Shaping a nanobody against prefoldin subunit 1

The starting design is a nanobody of 113 residues that finds no reliable modelled position on its target, prefoldin subunit 1 from the Leotiomyceta fungi. Every structure and binding effect described here is computed, not measured.

Target sequence: MSIPNEALQKILQEIEARAIASQQQIGVTKAQITTKQRDIRMLQLTSKELAGLPSETPVYEGVGKMFVNVPIDTVNKRLTRESAEAALDITNLEKKLHYHETTHKNSRENLEQILKSGGRA

Starting nanobody: DVQLQASGGGSVQAGGSLRLSCVASQNIYSMAFVGWYRQVPGSQRERVALIHKRLFTLAGSVEGRFTISRDNAKNSIYLQMNNLKPEDSAVYYCRAGLDGDYWGQGTQVTVSS

This is the structural model for those sequences.
Amino acid sequence: MSIPNEALQKILQEIEARAIASQQQIGVTKAQITTKQRDIRMLQLTSKELAGLPSETPVYEGVGKMFVNVPIDTVNKRLTRESAEAALDITNLEKKLHYHETTHKNSRENLEQILKSGGRA
Amino acid sequence: DVQLQASGGGSVQAGGSLRLSCVASQNIYSMAFVGWYRQVPGSQRERVALIHKRLFTLAGSVEGRFTISRDNAKNSIYLQMNNLKPEDSAVYYCRAGLDGDYWGQGTQVTVSS
Repeated sequence: MSIPNEALQKILQEIEARAIASQQQIGVTKAQITTKQRDIRMLQLTSKELAGLPSETPVYEGVGKMFVNVPIDTVNKRLTRESAEAALDITNLEKKLHYHETTHKNSRENLEQILKSGGRA
Repeated sequence: DVQLQASGGGSVQAGGSLRLSCVASQNIYSMAFVGWYRQVPGSQRERVALIHKRLFTLAGSVEGRFTISRDNAKNSIYLQMNNLKPEDSAVYYCRAGLDGDYWGQGTQVTVSS
């Protein structure tokens, strides 16, 4: 008893689709990491420039169509929180990247195994 | 690389106004720290104005007289300088980038009393 050709083709198509999808996710996830890394560098630059200012220096924030004076300590706390959130996001994205890389590798190895088995039959 | 071209400097009398423009060669302003700095010979560059996202700051000596703005569609940053004083005379430089690495060539502002 042999596996019908149509069933084998369907299995191979499903495995290849998974490999393609995981490869696409690798690209998306890498782009997301790059974006977050840039955001962190911008936050660090802003924090460095603000750290050189006297404590009473006015900082303004746009709220709708208005600008309001914001205490520099409030801005510093906000920047610190945003930086920590971005770093955590990168950690989570790196885990996601590893998952997609593993999925892609496993899909390629699975395809190879099926093709070897089919060639022996 | 980003190239920044500063313009709009000149000579004015005290109380006058000037508008400085800085045009970038590439579209990086939506993600960049942007600002204006000035330098008098023999001194360090002084921050005049800075924009990061919705936040901005002005040097105390120019508060109420200068306004910084950005036009992403024109790839430009501006410094509107009103009620100019002789101590505002300097070479003005624009800055943009992720790590502060891109500077314009400067434009001279001279304010006579």

Residues are numbered sequentially along each chain, not by an antibody scheme. Each mutant is built on the best design so far, called the working design, and compared with it.

What does G100E do in the binder's CDR3 loop? Prediction: the calculation sees little difference. The new glutamate finds no lasting partner on the target, and the starting sequence remains the working design.

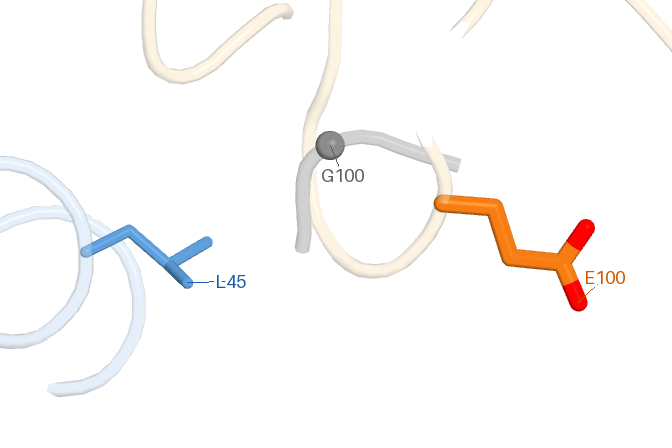
G100E near target Leu45, with the old side chain gray, the new one orange and target residues blue. Each close-up shows one of several predicted models, with close polar atoms joined by dashes; the text follows the consensus of the predictions, so the two can differ.

How does H52Y, in CDR2, fare? Prediction: it is favored by the calculation. The nanobody now settles into place, with Tyr52 against target Thr46 and Leu79. The larger ring plausibly covers this mostly nonpolar patch better than histidine does. Tyr52 is carried forward.

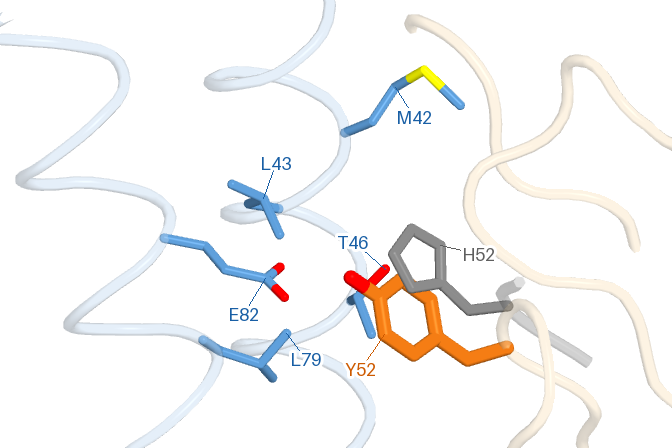
H52Y with target Met42, Leu43, Thr46, Leu79 and Glu82.

What follows from S30F in CDR1 and R95N in CDR3? Prediction: the mutant binds much more weakly and has no dependable placement. Binder Ser30 only grazes target Arg38 and Met42, but Arg95 forms a salt bridge with target Glu49, which a short, neutral asparagine cannot replace. That is a likely cost, though the added bulk at position 30 may contribute. Neither substitution is kept.

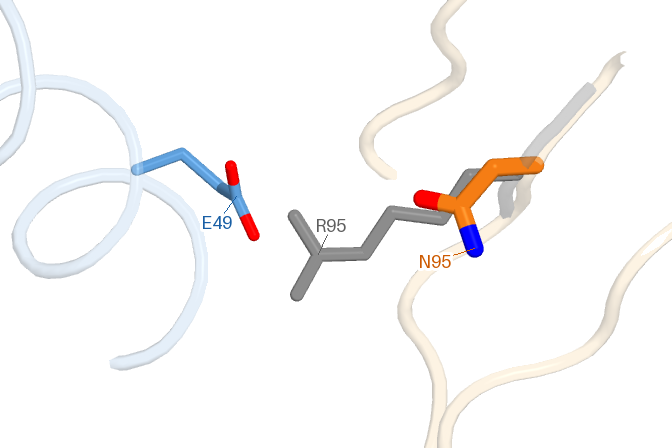
R95N beside target Glu49.

And A32L, in CDR1? Prediction: it is strongly disfavored by the calculation, and the docking becomes uncertain. Binder Ala32 rests on target Met42 while its backbone hydrogen-bonds to Thr46. So close an approach probably leaves no room for leucine, and alanine stays.

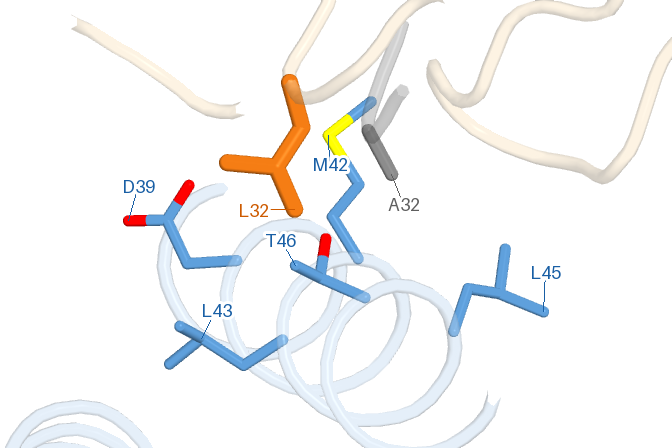
A32L among target Asp39, Met42, Leu43, Leu45 and Thr46.

What about L50N and L58G in CDR2, with L98A in CDR3? Prediction: binding is weaker, with no clear position for the nanobody. In the working design, binder Leu50 lies against target Glu49 and Leu98 against Arg38, while Leu58 has no regular partner. Removing nonpolar surface that covers these long charged side chains may explain the loss. All three leucines stay.

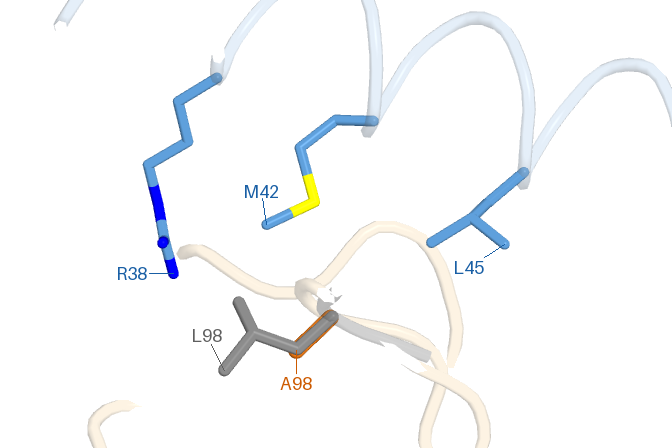
L98A with target Arg38, Met42 and Leu45.

How do K53G, R54K and F56G in CDR2 compare? Prediction: the calculation heavily disfavors them, and no convincing complex forms. Binder Lys53 merely brushes target Glu82, but Arg54 and Phe56 pair backbone to backbone with target Gly62 and Tyr60, and the Phe56 ring meets Tyr60 and Phe67. Glycines remove side-chain contact and could loosen the backbone that makes this pairing. The mutant is set aside.

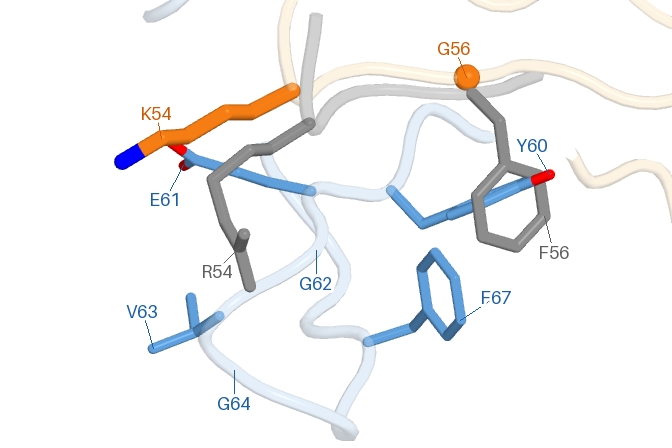
F56G and R54K along target Tyr60, Glu61, Gly62 and Phe67.

What happens with F33Y, F56V and D99N, one in each CDR? Prediction: this mutant binds far more weakly, without a settled orientation. Beforehand, binder Phe33 contacts target Leu45 and Glu49, and Asp99 holds nothing consistently. Valine suits a strand but has less reach than Phe56 toward target Tyr60 and Phe67, making it a suspect, though not a proven one. The working design stands.

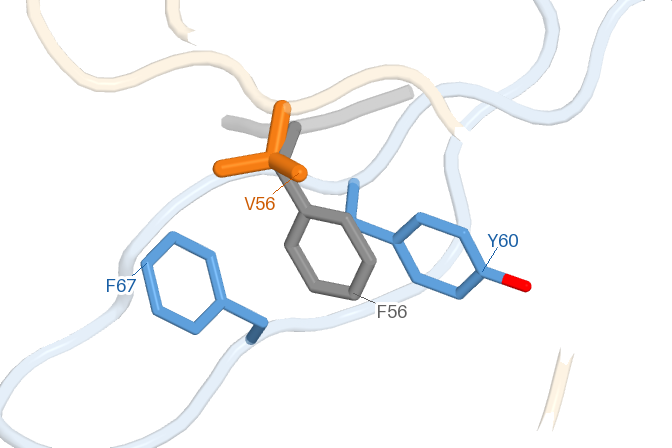
F56V beside target Tyr60 and Phe67.

What comes of M31I and F33I in CDR1? Prediction: the pair binds more tightly. Binder Met31 only skims target Met42, whereas Ile31 leans on Arg38. Ile33 keeps the contact with target Glu49 and trades Leu45 for Thr46. Elsewhere, binder Glu63 in the framework gains target Tyr60, and Ala32 loses Met42. The branched side chains may seat the loop better on the helix, and both are carried forward.

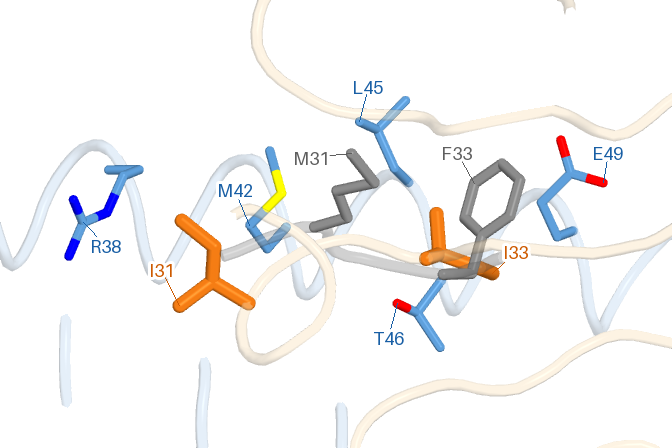
F33I and M31I with target Arg38, Met42, Leu45, Thr46 and Glu49.

How does CDR2 respond to L50Q, L55I and T57L? Prediction: the mutant is sharply disfavored by the calculation and loses its defined placement. Binder Leu50 hardly reaches target Glu49, but Leu55 nestles among Val59, Glu61 and Val75. Binder Thr57 touches target Val59 and hydrogen-bonds to the backbone of Pro58. Leucine has no hydroxyl for such a bond, and isoleucine's branching may fit poorly at position 55. None is kept.

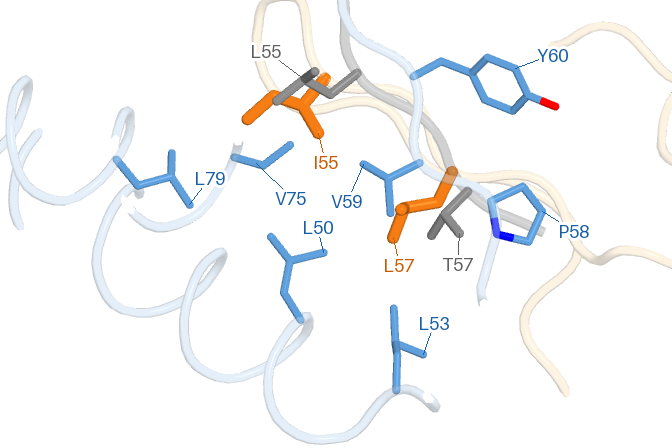
L55I and T57L near target Pro58, Val59, Tyr60 and Val75.

What of Y29F and S30A in CDR1, with L98F in CDR3? Prediction: binding is much weaker, and the model cannot place the nanobody with confidence. Binder Tyr29 and Ser30 have no persistent contacts to lose, and Leu98 sits on target Met42, ordinarily a reasonable neighbor for phenylalanine too. The contacts do not explain this result, and the working design is unchanged.

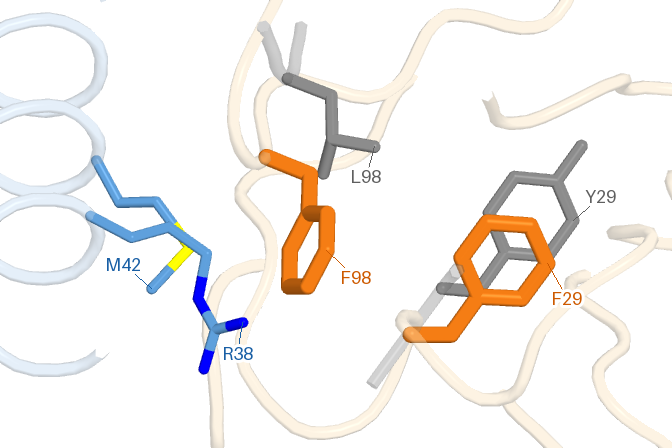
L98F and Y29F with target Arg38 and Met42.

Where do I33G in CDR1 and Y52R and R54L in CDR2 lead? Prediction: the calculation strongly disfavors them, leaving the complex ill-defined. Binder Ile33 covers target Thr46 and Glu49, and Tyr52 also rests on Thr46. Binder Arg54 makes a salt bridge with target Glu61 and hydrogen-bonds to the Gly62 backbone. The mutant removes packing, puts a charge on a largely nonpolar patch and gives up the salt bridge, any of which could matter. It is dropped.

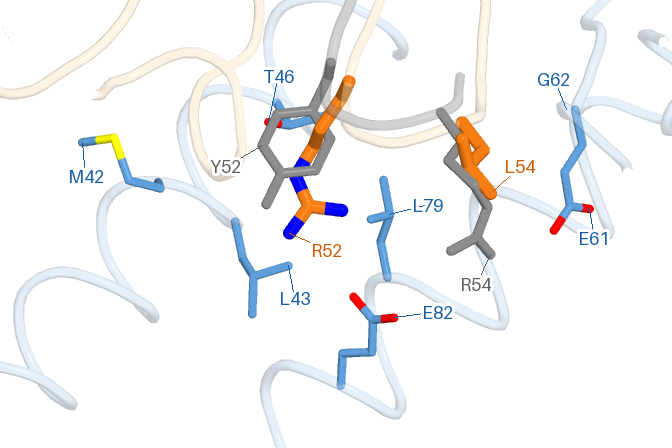
Y52R and R54L with target Thr46, Glu61, Gly62 and Leu79.

What is the effect of L55Y in CDR2, with L98F and D99E in CDR3? Prediction: the mutant is favored by the calculation. Tyr55 keeps leucine's contacts with target Val59, Glu61 and Val75 and adds a hydrogen bond to Arg78. Phe98 spans target Arg38 and Met42, where leucine reaches only Met42. Asp99 just grazes target Arg41 and Met42, while the longer Glu99 forms a salt bridge with Arg41 and lies along Arg38 and Met42. Although binder Arg54 loses a hydrogen bond to the Gly62 backbone, the extra reach seems to pay, and all three join the working design.

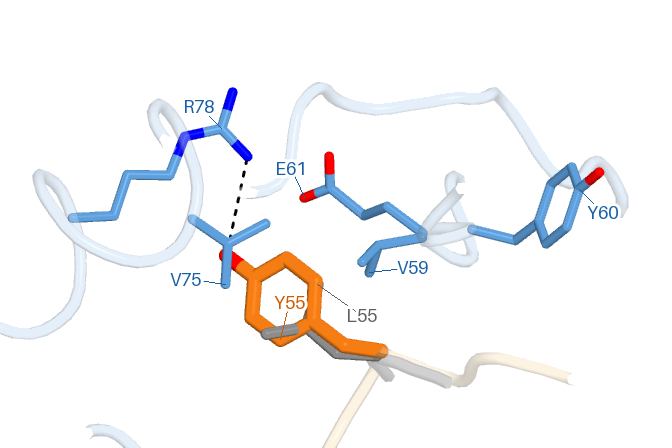
L55Y with target Val59, Glu61, Val75 and Arg78.

How do I33Y, Y52F and G97L, one in each CDR, fare together? Prediction: they bind more tightly. Tyr33 retains target Thr46 and Glu49 and exchanges Leu45 for Leu50. Phe52 stays on Thr46 and shifts from target Leu79 to Leu50. Leu97 covers target Leu45 and Glu49, where glycine only skirts Met42 and Leu45. Binder Lys53 also gains target Leu43 and Leu79, and Arg54 a salt bridge with Glu82, while Phe98 and Glu99 leave Met42. Fuller coverage of the helix is a plausible reason, and the set is carried forward. Tyr33, like Phe98, has appeared in a disfavored mutant, so a group's outcome cannot be pinned on each member.

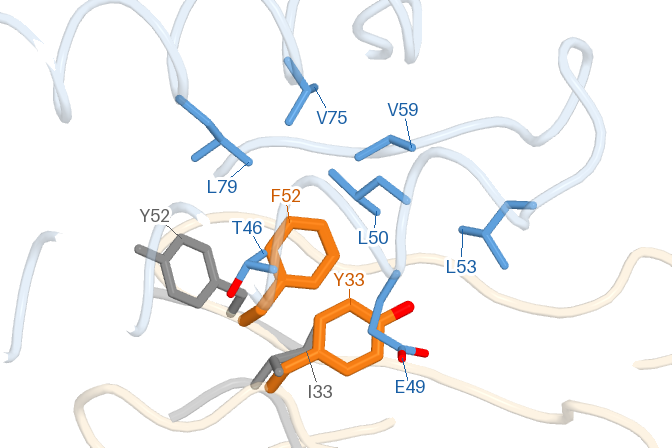
I33Y and Y52F with target Thr46, Glu49, Leu50 and Leu79.

What about I31M in CDR1, Y55W in CDR2 and R95Y in CDR3? Prediction: the calculation disfavors them. Met31 lacks isoleucine's hold on target Arg38 and Met42, and Tyr95 loses the salt bridge to Glu49. Trp55 extends its packing to target Arg78 and Leu79 but gives up the hydrogen bond to Arg78. These losses apparently outweigh the added surface, and the working design stays.

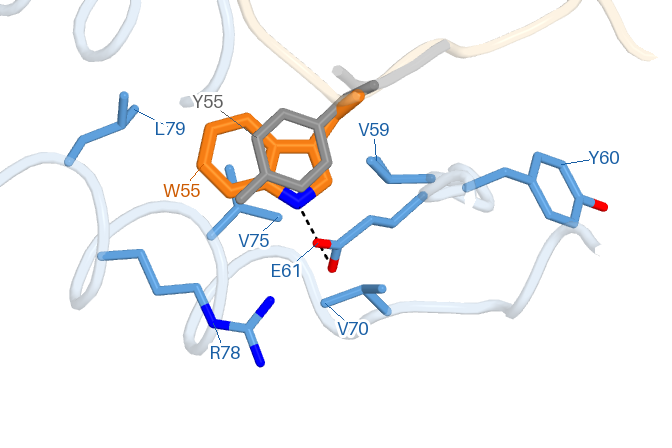
Y55W among target Val59, Glu61, Val75, Arg78 and Leu79.

What do I31Y and V34S do in CDR1? Prediction: binding is about the same. Tyr31 keeps target Arg38 and hydrogen-bonds to it but releases Met42, and binder Leu97 slips off Leu45. Position 34 engages the target with neither side chain. The changes seem to cancel, and the pair is not adopted.

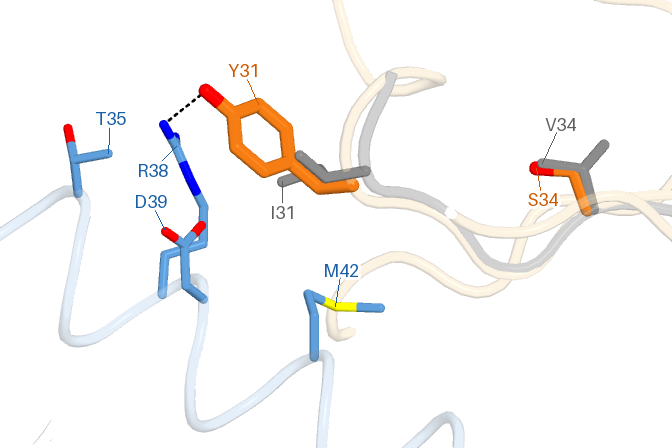
I31Y and V34S with target Thr35, Arg38, Asp39 and Met42.

And Y29F combined with I31Y and V34S? Prediction: the calculation is again indifferent. Binder positions 29 and 34 make no stable contact, and Tyr31 now only brushes target Asp39 and Met42, so its hydrogen bond to Arg38 looks unreliable. Binder Phe98 gains target Met42, while Thr57 loses Val59 and Leu97 loses Leu45. Nothing is carried forward.

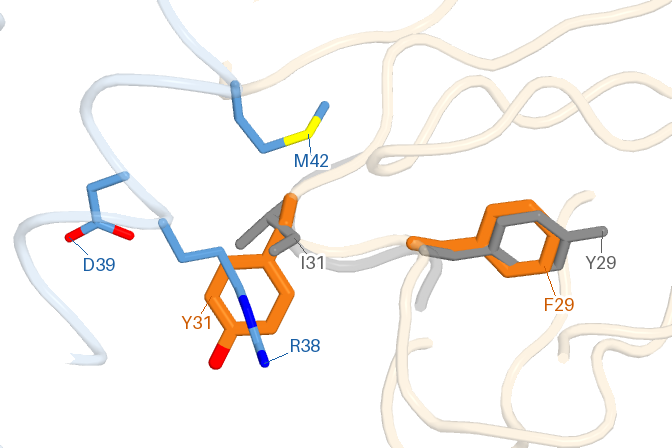
I31Y and Y29F near target Arg38, Asp39 and Met42.

What results from Y55L in CDR2 and E99D in CDR3? Prediction: the mutant binds far more weakly. Leu55 still fits against target Val59, Glu61 and Val75 but cannot hydrogen-bond to Arg78. Asp99 keeps its charge yet falls short of a salt bridge with target Arg41. Binder contacts with target Leu50 and Leu53 also fade. This suggests that reaching the arginines matters, without showing which matters more. Tyr55 and Glu99 stay.

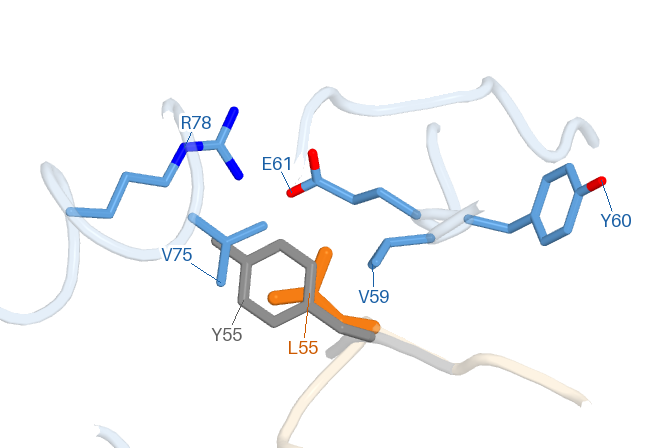
Y55L with target Val59, Glu61, Val75 and Arg78.

How do Y29F and S30P in CDR1 compare? Prediction: they are neither favored nor disfavored. Neither position holds the target before or after, which may explain the tolerance, though binder Tyr33 loses target Leu50. The working design is retained.

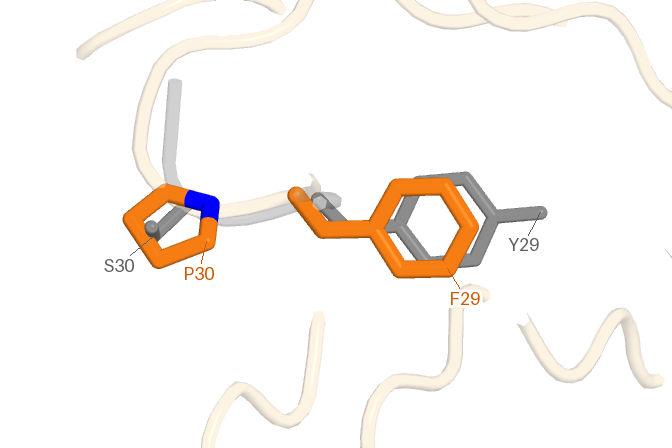
Y29F and S30P, with no target residue close enough to be drawn.

What does L50F do in the binder's CDR2? Prediction: binding is weaker. Binder Leu50 touches target Leu53, whereas Phe50 moves onto target Leu50. Binder Tyr33 loses that same leucine, and Lys53 loses target Leu43 and Leu79. The ring may crowd its neighbors, at a cost that new contacts, including a salt bridge from binder Arg47 to target Glu49, do not repay. Leucine stays.

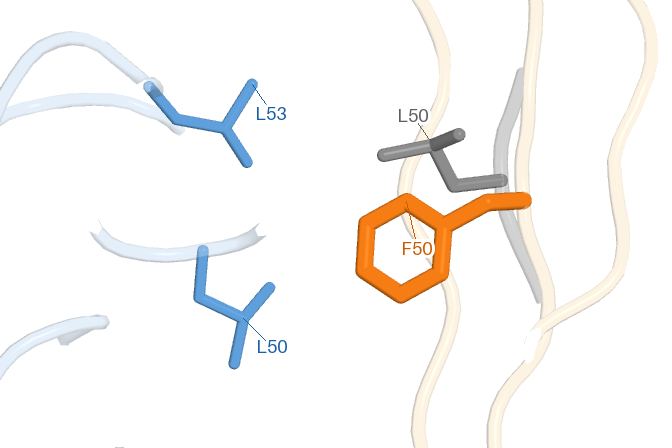
Binder L50F with target Leu50 and Leu53.

The best design overall is the working design reached with I33Y, Y52F and G97L. It differs from the start by M31I, F33Y, H52F, L55Y, G97L, L98F and D99E, and is predicted to bind far more tightly, though its modelled interface is only moderately certain.

Final nanobody: DVQLQASGGGSVQAGGSLRLSCVASQNIYSIAYVGWYRQVPGSQRERVALIFKRYFTLAGSVEGRFTISRDNAKNSIYLQMNNLKPEDSAVYYCRALFEGDYWGQGTQVTVSS

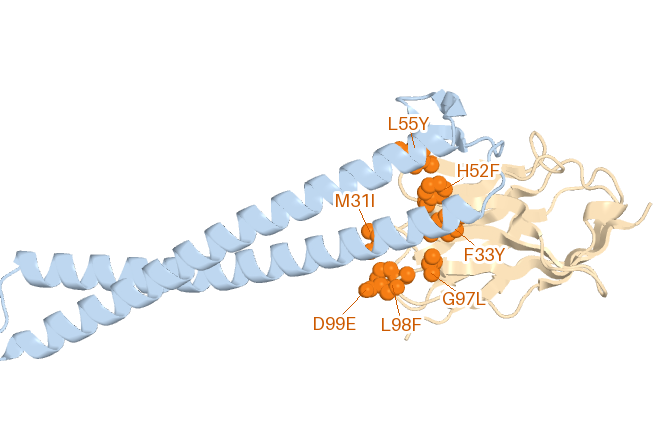
The final complex, with the target pale blue, the binder pale orange and side chains that differ from the start as orange spheres.

What, then, does this target want? Along its helix from Arg38 to Leu50, the predictions favor nonpolar and aromatic cover from binder Ile31, Tyr33, Phe52, Leu97 and Phe98. They also favor long charged partners, with binder Arg95 meeting target Glu49 and Glu99 meeting Arg41.

At the target's strand, they favor a CDR2 that pairs its backbone with Tyr60 and Gly62. Binder Phe56 supplies a ring for target Tyr60 and Phe67, Thr57 a hydrogen bond to the Pro58 backbone, and Tyr55 both packing and a hydrogen bond to Arg78. Binder Lys53 and Arg54 offer positive charge to target Glu82, and Arg54 to Glu61 as well. Most of these preferences are inferred from grouped substitutions.

The clearest things to avoid, each predicted from a single substitution, are leucine in place of the small binder Ala32 and phenylalanine in place of binder Leu50. The predictions also weigh against mutants that remove the salt bridges or strip side chains from CDR2, while changes at binder positions 29, 30, 34 and 100 show no computed gain.